Biochemist: The target is Listeria small ribosomal subunit protein bS20: MPNIKSAIKRVKTTETRNSRNASQRTAMRTAVKKFEQAAENNADNAKELYVEASKKLDSAVNKGLLHKNNAARNKSRLAKKLAK

The starting binder is an antibody Fv, numbered sequentially along each chain: VH: EVKLHQSGAELVNPGASVKISCKAPGYTFTNYRIEWVKQRPGHGLEWIGEIDIDDGETNYNEKFKDKATFTADTSSNTAYMQLSSLTSDDSAVYYCAKLLSSYWGQGTTVTVSS VL: DIELTQSPSSMYASLGERVTITCKASQDIVLMLNWFQQKPGKSPKTLIYHTLLLADGVPSRFSGSGSGQDYSLIISSLEFEDMGIYYCLQSAGDPSTFGGGTKLELK

Where does it sit?

Structural biologist: On a helical, lysine-rich surface. The light chain covers target Tyr50 and the stretch from Ala72 to Ala83, and reaches Lys47 and Lys68. The heavy chain meets target Lys55 and Lys63. Every structure and binding verdict here comes from computation, not experiment.

Biochemist: The first round combines heavy-chain p.Glu57Asp with light-chain p.Leu53Trp and p.Ala92Gln. What do the old residues touch?

Structural biologist: Glu57 grazes target Asn62 and Lys63, Ala92 grazes Lys68, and Leu53, in CDR-L2, nestles against Tyr50, Ala79, Leu82 and Ala83. Predicted binding is sharply reduced, with no reliable pose. Tryptophan may be too large for that hydrophobic patch.

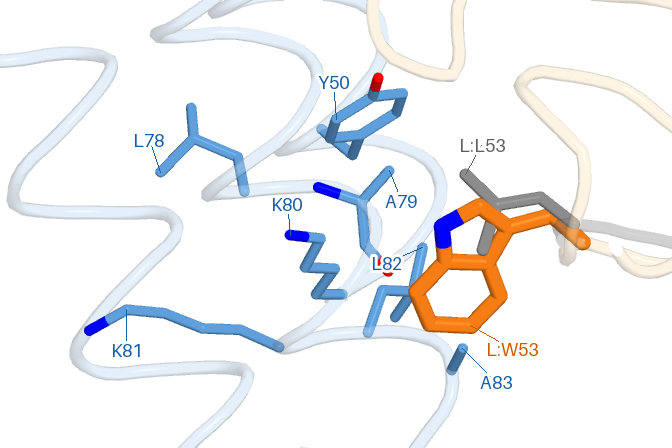
Light-chain p.Leu53Trp overlaid on the earlier pose near target Tyr50, Ala79, Leu82 and Ala83, with the old side chain gray, the new orange and target residues blue. In every panel, a dashed line is a polar contact in that particular model; the discussion ignores those that don't recur across predictions.

Biochemist: What about light-chain p.His50Phe, p.Leu52Val and p.Ser91Tyr?

Structural biologist: His50 rests on target Tyr50 and hydrogen-bonds to it, Leu52 contacts Lys80 and Ala83, and Ser91 brushes Lys68. The variant ranks far lower, and its placement is uncertain. Phenylalanine cannot make histidine's hydrogen bond, which may contribute.

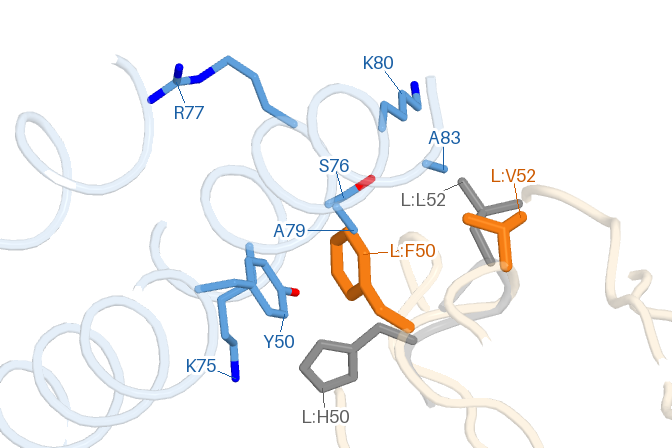
Light-chain p.His50Phe and p.Leu52Val overlaid on the earlier pose near target Tyr50, Lys80 and Ala83.

Biochemist: And heavy-chain p.Glu57Gly with light-chain p.Met32Gln and p.Asp94Lys?

Structural biologist: Glu57 is peripheral, Met32 in CDR-L1 lies against target Ala72, Lys75 and Ser76, and Asp94 meets Lys68. The modelled interaction gets weaker, with no dependable pose. Removing two acids and adding a lysine probably suits this basic target poorly.

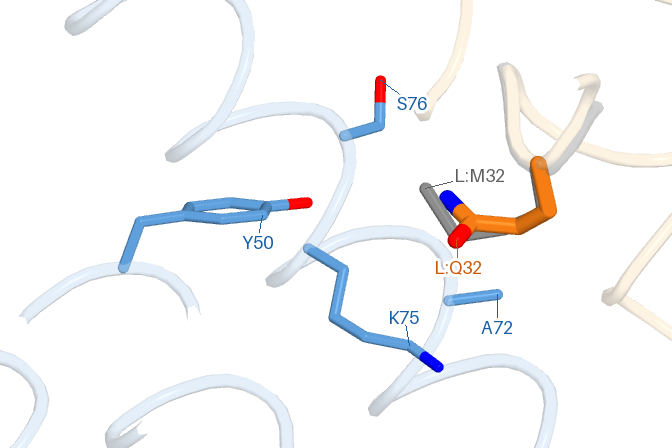
Light-chain p.Met32Gln with target Ala72, Lys75 and Ser76.

Biochemist: Suppose light-chain p.Met32Gln comes with heavy-chain p.Tyr32Glu instead.

Structural biologist: Met32 has those same contacts, while Tyr32 only skims target Lys55. Predicted affinity falls steeply, and the pose is unresolved. Polar glutamine may replace methionine's nonpolar contact badly, though neither round isolates it.

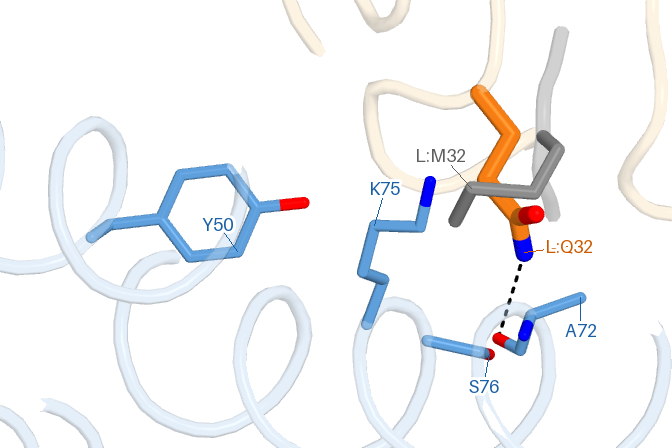
Light-chain p.Met32Gln amid target Tyr50, Ala72, Lys75 and Ser76.

Biochemist: How do light-chain p.His50Gln, p.Ser91Glu and p.Ala92Gln fare?

Structural biologist: His50 partners target Tyr50, and the two CDR-L3 residues lightly touch Lys68. This design ranks much lower and has no trustworthy placement. Glutamine can hydrogen-bond but lacks a ring, so the position may need both.

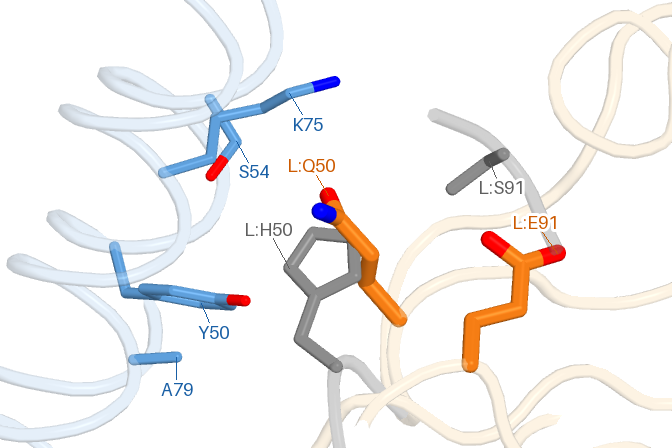
Light-chain p.His50Gln and p.Ser91Glu near target Tyr50, Ser54 and Lys75.

Biochemist: Next come heavy-chain p.Asp54Glu and p.Asp55Tyr, with light-chain p.Met32Leu.

Structural biologist: In CDR-H2, Asp54 has no steady partner, while Asp55 forms a salt bridge with target Lys63. Met32 covers target Ala72, Lys75 and Ser76. Predicted binding is reduced, and the pose is doubtful. Tyrosine cannot keep the salt bridge, and branched leucine may fit differently from methionine.

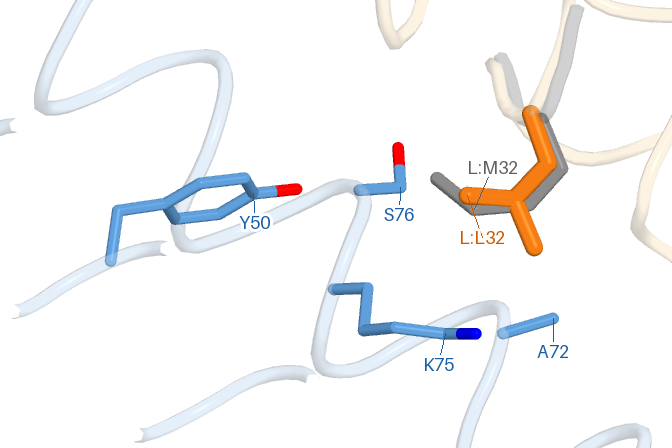
Light-chain p.Met32Leu overlaid on the earlier pose beside target Ala72, Lys75 and Ser76.

Biochemist: What of heavy-chain p.Asp54Pro and p.Glu57Asp?

Structural biologist: Asp54 lacks a stable contact, and Glu57 just reaches target Asn62 and Lys63. Predicted affinity rises, making this the incumbent. Pro54 has no steady partner either, but Asp57 forms a salt bridge with Lys63. Heavy-chain Arg33 gains a hydrogen bond to the backbone of target Asp58, and heavy-chain Glu50 and Asp52 gain bonds to Asn62. Light-chain Leu31 loses target Ser76, and Asp94 loses its firm contact with Lys68. The shorter acid may aim its charge better while proline stiffens the loop. Asp57 also appears in the first round, so its companions evidently matter.

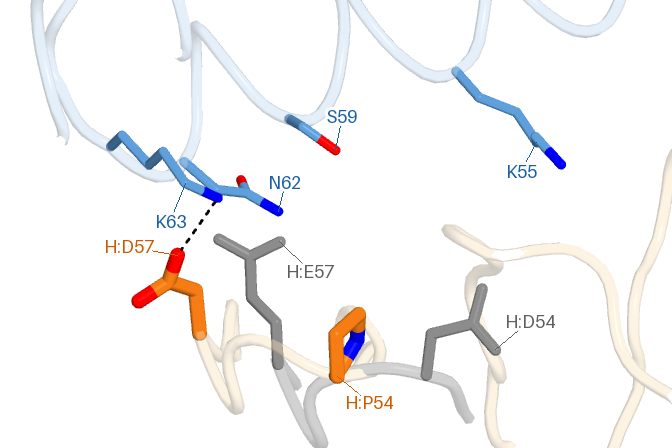
Heavy-chain p.Glu57Asp and p.Asp54Pro near target Lys55, Asn62 and Lys63.

Biochemist: On that background, what about heavy-chain p.Asn31His and p.Arg33Leu with light-chain p.Leu53Ser?

Structural biologist: Asn31's backbone bonds to target Lys55, Arg33 holds Asp58, and Leu53 contacts Tyr50 and Leu82. The modelled interaction gets much weaker, without a credible pose. Serine probably leaves the hydrophobic patch uncovered, and leucine gives up arginine's hydrogen bond.

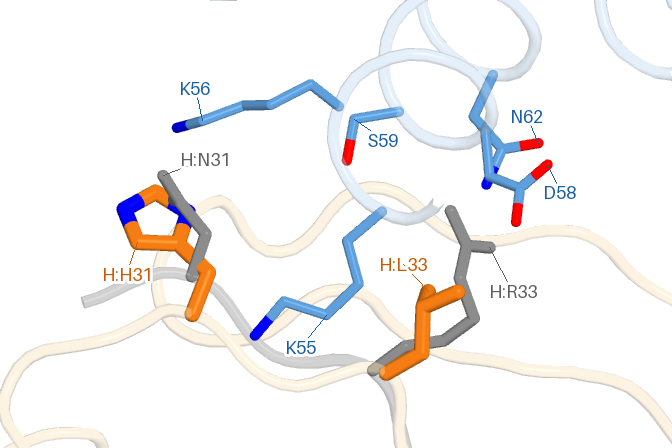
Heavy-chain p.Arg33Leu and p.Asn31His overlaid on the earlier pose near target Lys55 and Asp58.

Biochemist: And light-chain p.Val30Ala with p.Asp94Asn?

Structural biologist: Val30 sits against target Ala72 and Ser76, its backbone bonding to Ser76, and Asp94 grazes Lys68. Predicted affinity falls a long way, and no pose is convincing. Lost nonpolar surface and lost negative charge could both contribute.

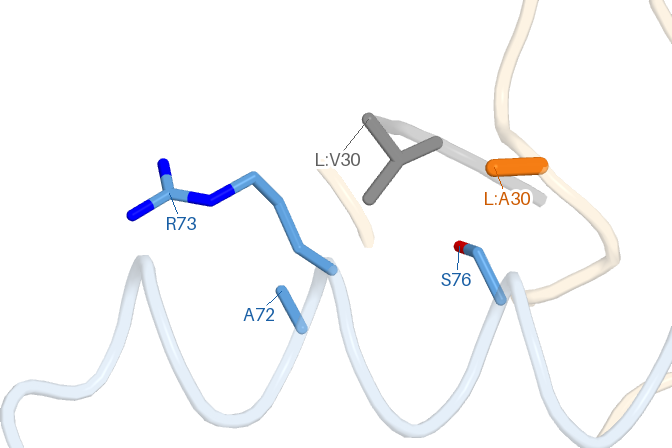
Light-chain p.Val30Ala beside target Ala72, Arg73 and Ser76.

Biochemist: What happens with light-chain p.Met32Trp, p.Leu52Met and p.Leu54Gln?

Structural biologist: Met32 lies on target Ala72, Lys75 and Ser76, Leu52 touches Ala83, and Leu54's backbone bonds to Lys47. The variant ranks far below the incumbent and cannot be placed reliably. Tryptophan may crowd a space that accommodates slender methionine.

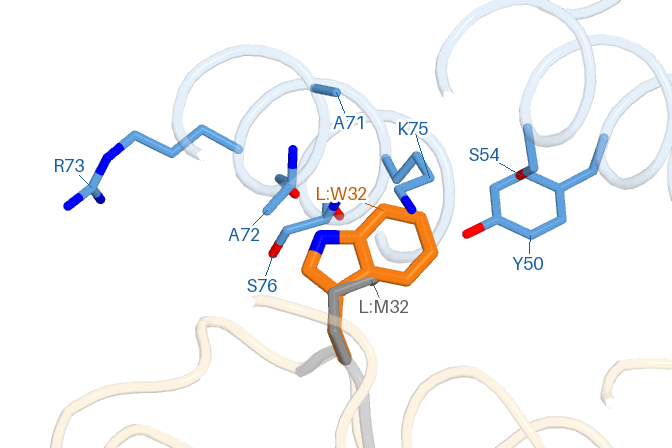
Light-chain p.Met32Trp overlaid on the earlier pose near target Ala72, Lys75 and Ser76.

Biochemist: Take heavy-chain p.Asp52Ser with light-chain p.His50Trp and p.Leu54Met.

Structural biologist: Asp52 hydrogen-bonds to target Asn62, His50 to Tyr50, and Leu54's backbone to Lys47. Predicted binding is greatly reduced, leaving the pose uncertain. Tryptophan offers a ring and a donor but may be too bulky, and serine removes another acid.

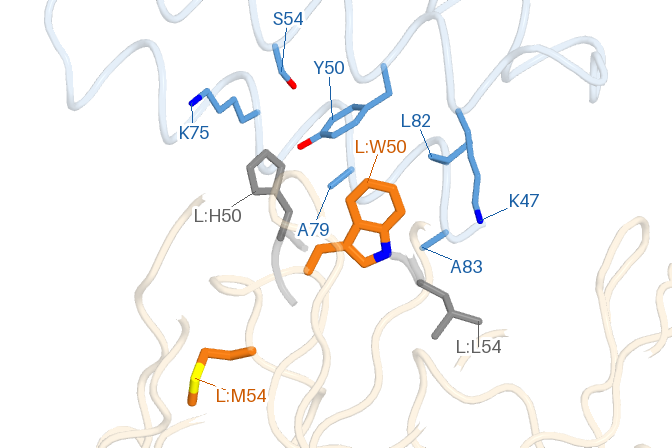
Light-chain p.His50Trp and p.Leu54Met near target Lys47 and Tyr50.

Biochemist: How about heavy-chain p.Arg33Lys and p.Asp52Glu?

Structural biologist: Arg33 leans on target Asp58 and bonds to its backbone, while Asp52 bonds to Asn62. Predicted binding is essentially unchanged, so the incumbent stays. Lys33 forms a salt bridge with Asp58, and Glu52 bridges to Lys63 while touching and hydrogen-bonding to Ser59. Both keep their charge, apparently trading one set of polar contacts for a comparable one.

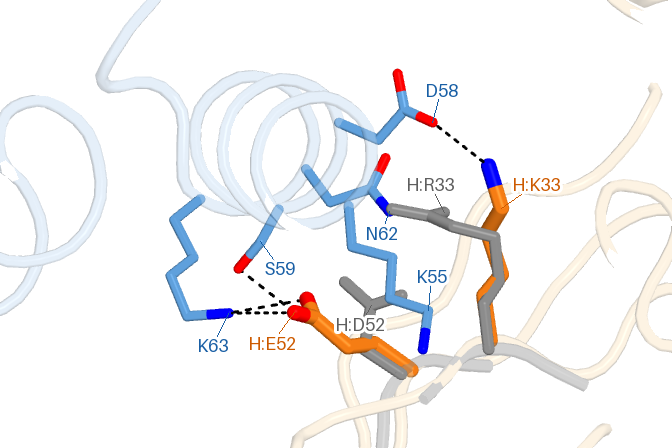
Heavy-chain p.Asp52Glu and p.Arg33Lys with target Asp58, Ser59, Asn62 and Lys63.

Biochemist: And light-chain p.Asp56Arg with p.Gly93Pro?

Structural biologist: Asp56 makes a salt bridge with target Lys47, and Gly93 brushes Lys68. The modelled interaction gets far weaker, with no secure placement. Charge reversal probably turns attraction into repulsion, and proline may distort CDR-L3.

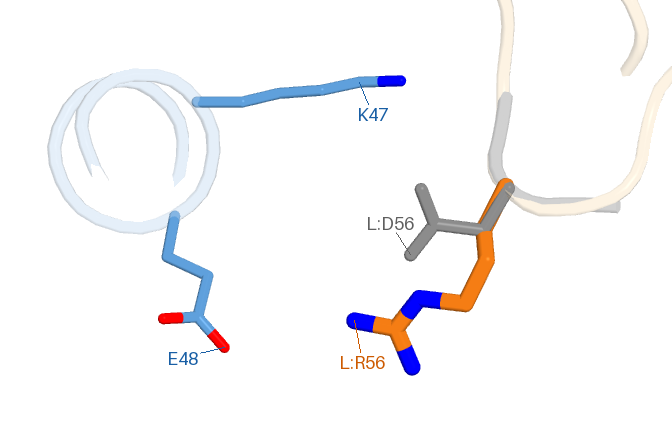
Light-chain p.Asp56Arg overlaid on the earlier pose near target Lys47 and Glu48.

Biochemist: What about heavy-chain p.Arg33Phe and p.Pro54Glu with light-chain p.Ser91Lys?

Structural biologist: Arg33 holds target Asp58, Pro54 has no steady partner, and Ser91 skims Lys68 and Lys75. This ranks higher and becomes the incumbent. Phe33 lies across target Lys55, Asp58 and Ser59, and both Glu54 and heavy-chain Asp52 form salt bridges with Lys55. Lys91 merely grazes Lys68. Light-chain Leu31 and Leu52 regain target Ser76 and Lys80, respectively, while heavy-chain Asn31's backbone bond to Lys55 and both bonds to Asn62 disappear. Replacing a positive charge with a ring and adding an acid plausibly makes a better seat for Lys55.

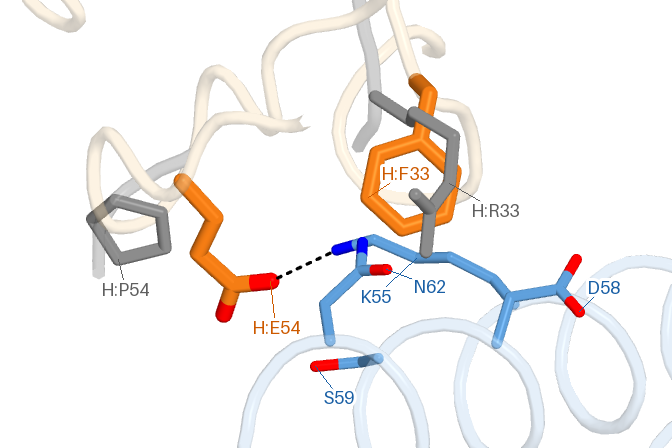
Heavy-chain p.Arg33Phe and p.Pro54Glu with target Lys55, Asp58 and Ser59.

Biochemist: From there, what do heavy-chain p.Glu54Asp and light-chain p.Tyr49Met and p.Leu52Val do?

Structural biologist: Glu54 pairs with target Lys55, framework Tyr49 contacts Lys47 and Tyr50, and Leu52 contacts Lys80 and Ala83. Predicted affinity falls. Asp54 keeps the salt bridge, but Met49 only brushes Lys47 and Val52 has no steady contact. Light-chain Leu53 also loses target Ala79 and Ala83, and Asp94 loses Lys68, though Val30 gains Ser76. Thinner light-chain packing is the likely cause.

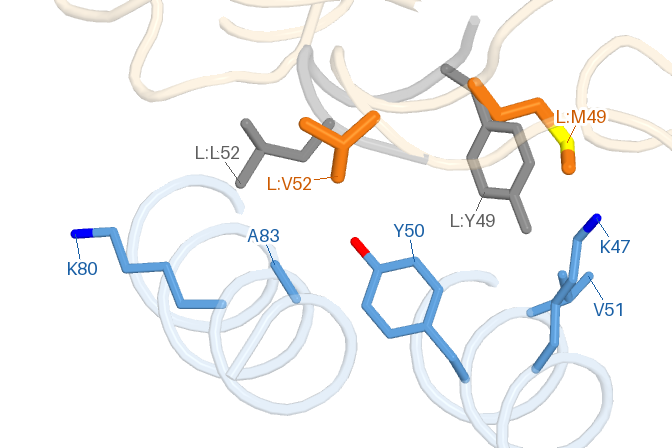
Light-chain p.Leu52Val and p.Tyr49Met near target Lys47, Tyr50, Lys80 and Ala83.

Biochemist: And heavy-chain p.Phe33His with light-chain p.Leu52Tyr and p.Leu54Glu?

Structural biologist: Phe33 covers target Lys55, Asp58 and Ser59, Leu52 meets Lys80 and Ala83, and Leu54's backbone bonds to Lys47. Predicted binding is heavily reduced, and the pose is unreliable. Histidine's smaller polar ring or tyrosine's bulk could be responsible, but the contacts cannot say which.

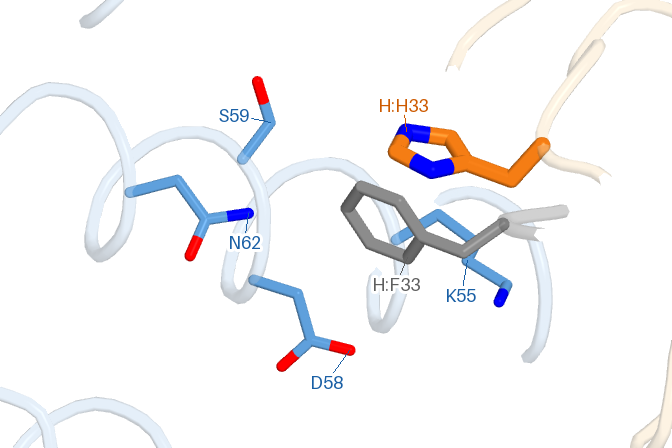
Heavy-chain p.Phe33His near target Lys55, Asp58 and Ser59.

Biochemist: What about heavy-chain p.Tyr32Glu with light-chain p.Leu31Phe and p.Ala92Leu?

Structural biologist: Tyr32 now touches target Val51, Leu31 rests on Ser76 and Lys80, and Ala92 grazes Lys68. The modelled interaction gets stronger, so these changes are kept. Glu32 and Phe31 retain their predecessors' partners, Leu92 settles against Lys68, and heavy-chain Asn59 gains a hydrogen bond to target Asn62. Heavy-chain Phe33 loses target Ser59, light-chain Val30 loses its backbone bond to Ser76, and light-chain Asp94 loses Lys68. The larger nonpolar side chains may better cover the lysines' hydrocarbon stems, while Glu32 adds complementary charge. Its acceptance here points suspicion for the fourth round toward light-chain p.Met32Gln, though the background differs.

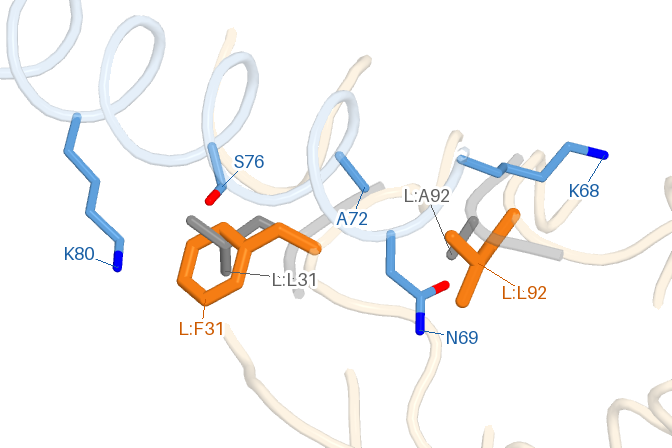
Light-chain p.Leu31Phe and p.Ala92Leu with target Lys68, Ser76 and Lys80.

Biochemist: Which design is best overall?

Structural biologist: That one, which ranks far higher than the start and has a confidently predicted interface. It carries heavy-chain p.Tyr32Glu, p.Arg33Phe, p.Asp54Glu and p.Glu57Asp, plus light-chain p.Leu31Phe, p.Ser91Lys and p.Ala92Leu.

Its sequence is: VH: EVKLHQSGAELVNPGASVKISCKAPGYTFTNEFIEWVKQRPGHGLEWIGEIDIEDGDTNYNEKFKDKATFTADTSSNTAYMQLSSLTSDDSAVYYCAKLLSSYWGQGTTVTVSS VL: DIELTQSPSSMYASLGERVTITCKASQDIVFMLNWFQQKPGKSPKTLIYHTLLLADGVPSRFSGSGSGQDYSLIISSLEFEDMGIYYCLQKLGDPSTFGGGTKLELK

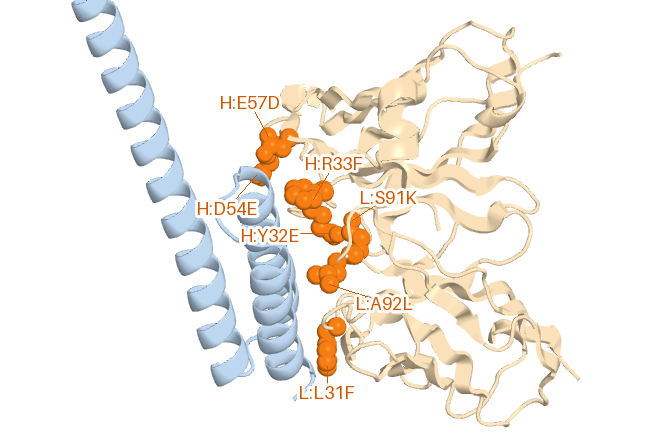
The whole final complex, with the target pale blue, the binder pale orange and side chains differing from the start as orange spheres.

Biochemist: So what does this target want from a binder?

Structural biologist: The predictions favor acids facing its lysines: heavy-chain Asp52 and Glu54 at Lys55, heavy-chain Asp55 and Asp57 at Lys63, and light-chain Asp56 at Lys47. Heavy-chain Phe33 adds a ring against target Lys55 and Asp58, and heavy-chain Asn59 a polar partner for Asn62.

They also favor well-fitted light-chain packing: Tyr49 and hydrogen-bonding His50 at target Tyr50, Leu52 and Leu53 over the patch from Ala79 to Ala83, Val30 and Met32 around Ala72, Phe31 at Ser76 and Lys80, and Leu92 at Lys68.

Because the changes come in groups, the warnings are inferences too. The predictions argue against removing or reversing the salt-bridging acids, shrinking the nonpolar contacts, or replacing light-chain Met32, His50, Leu52 or Leu53, whether with bulky aromatics or with the smaller and more polar residues tried.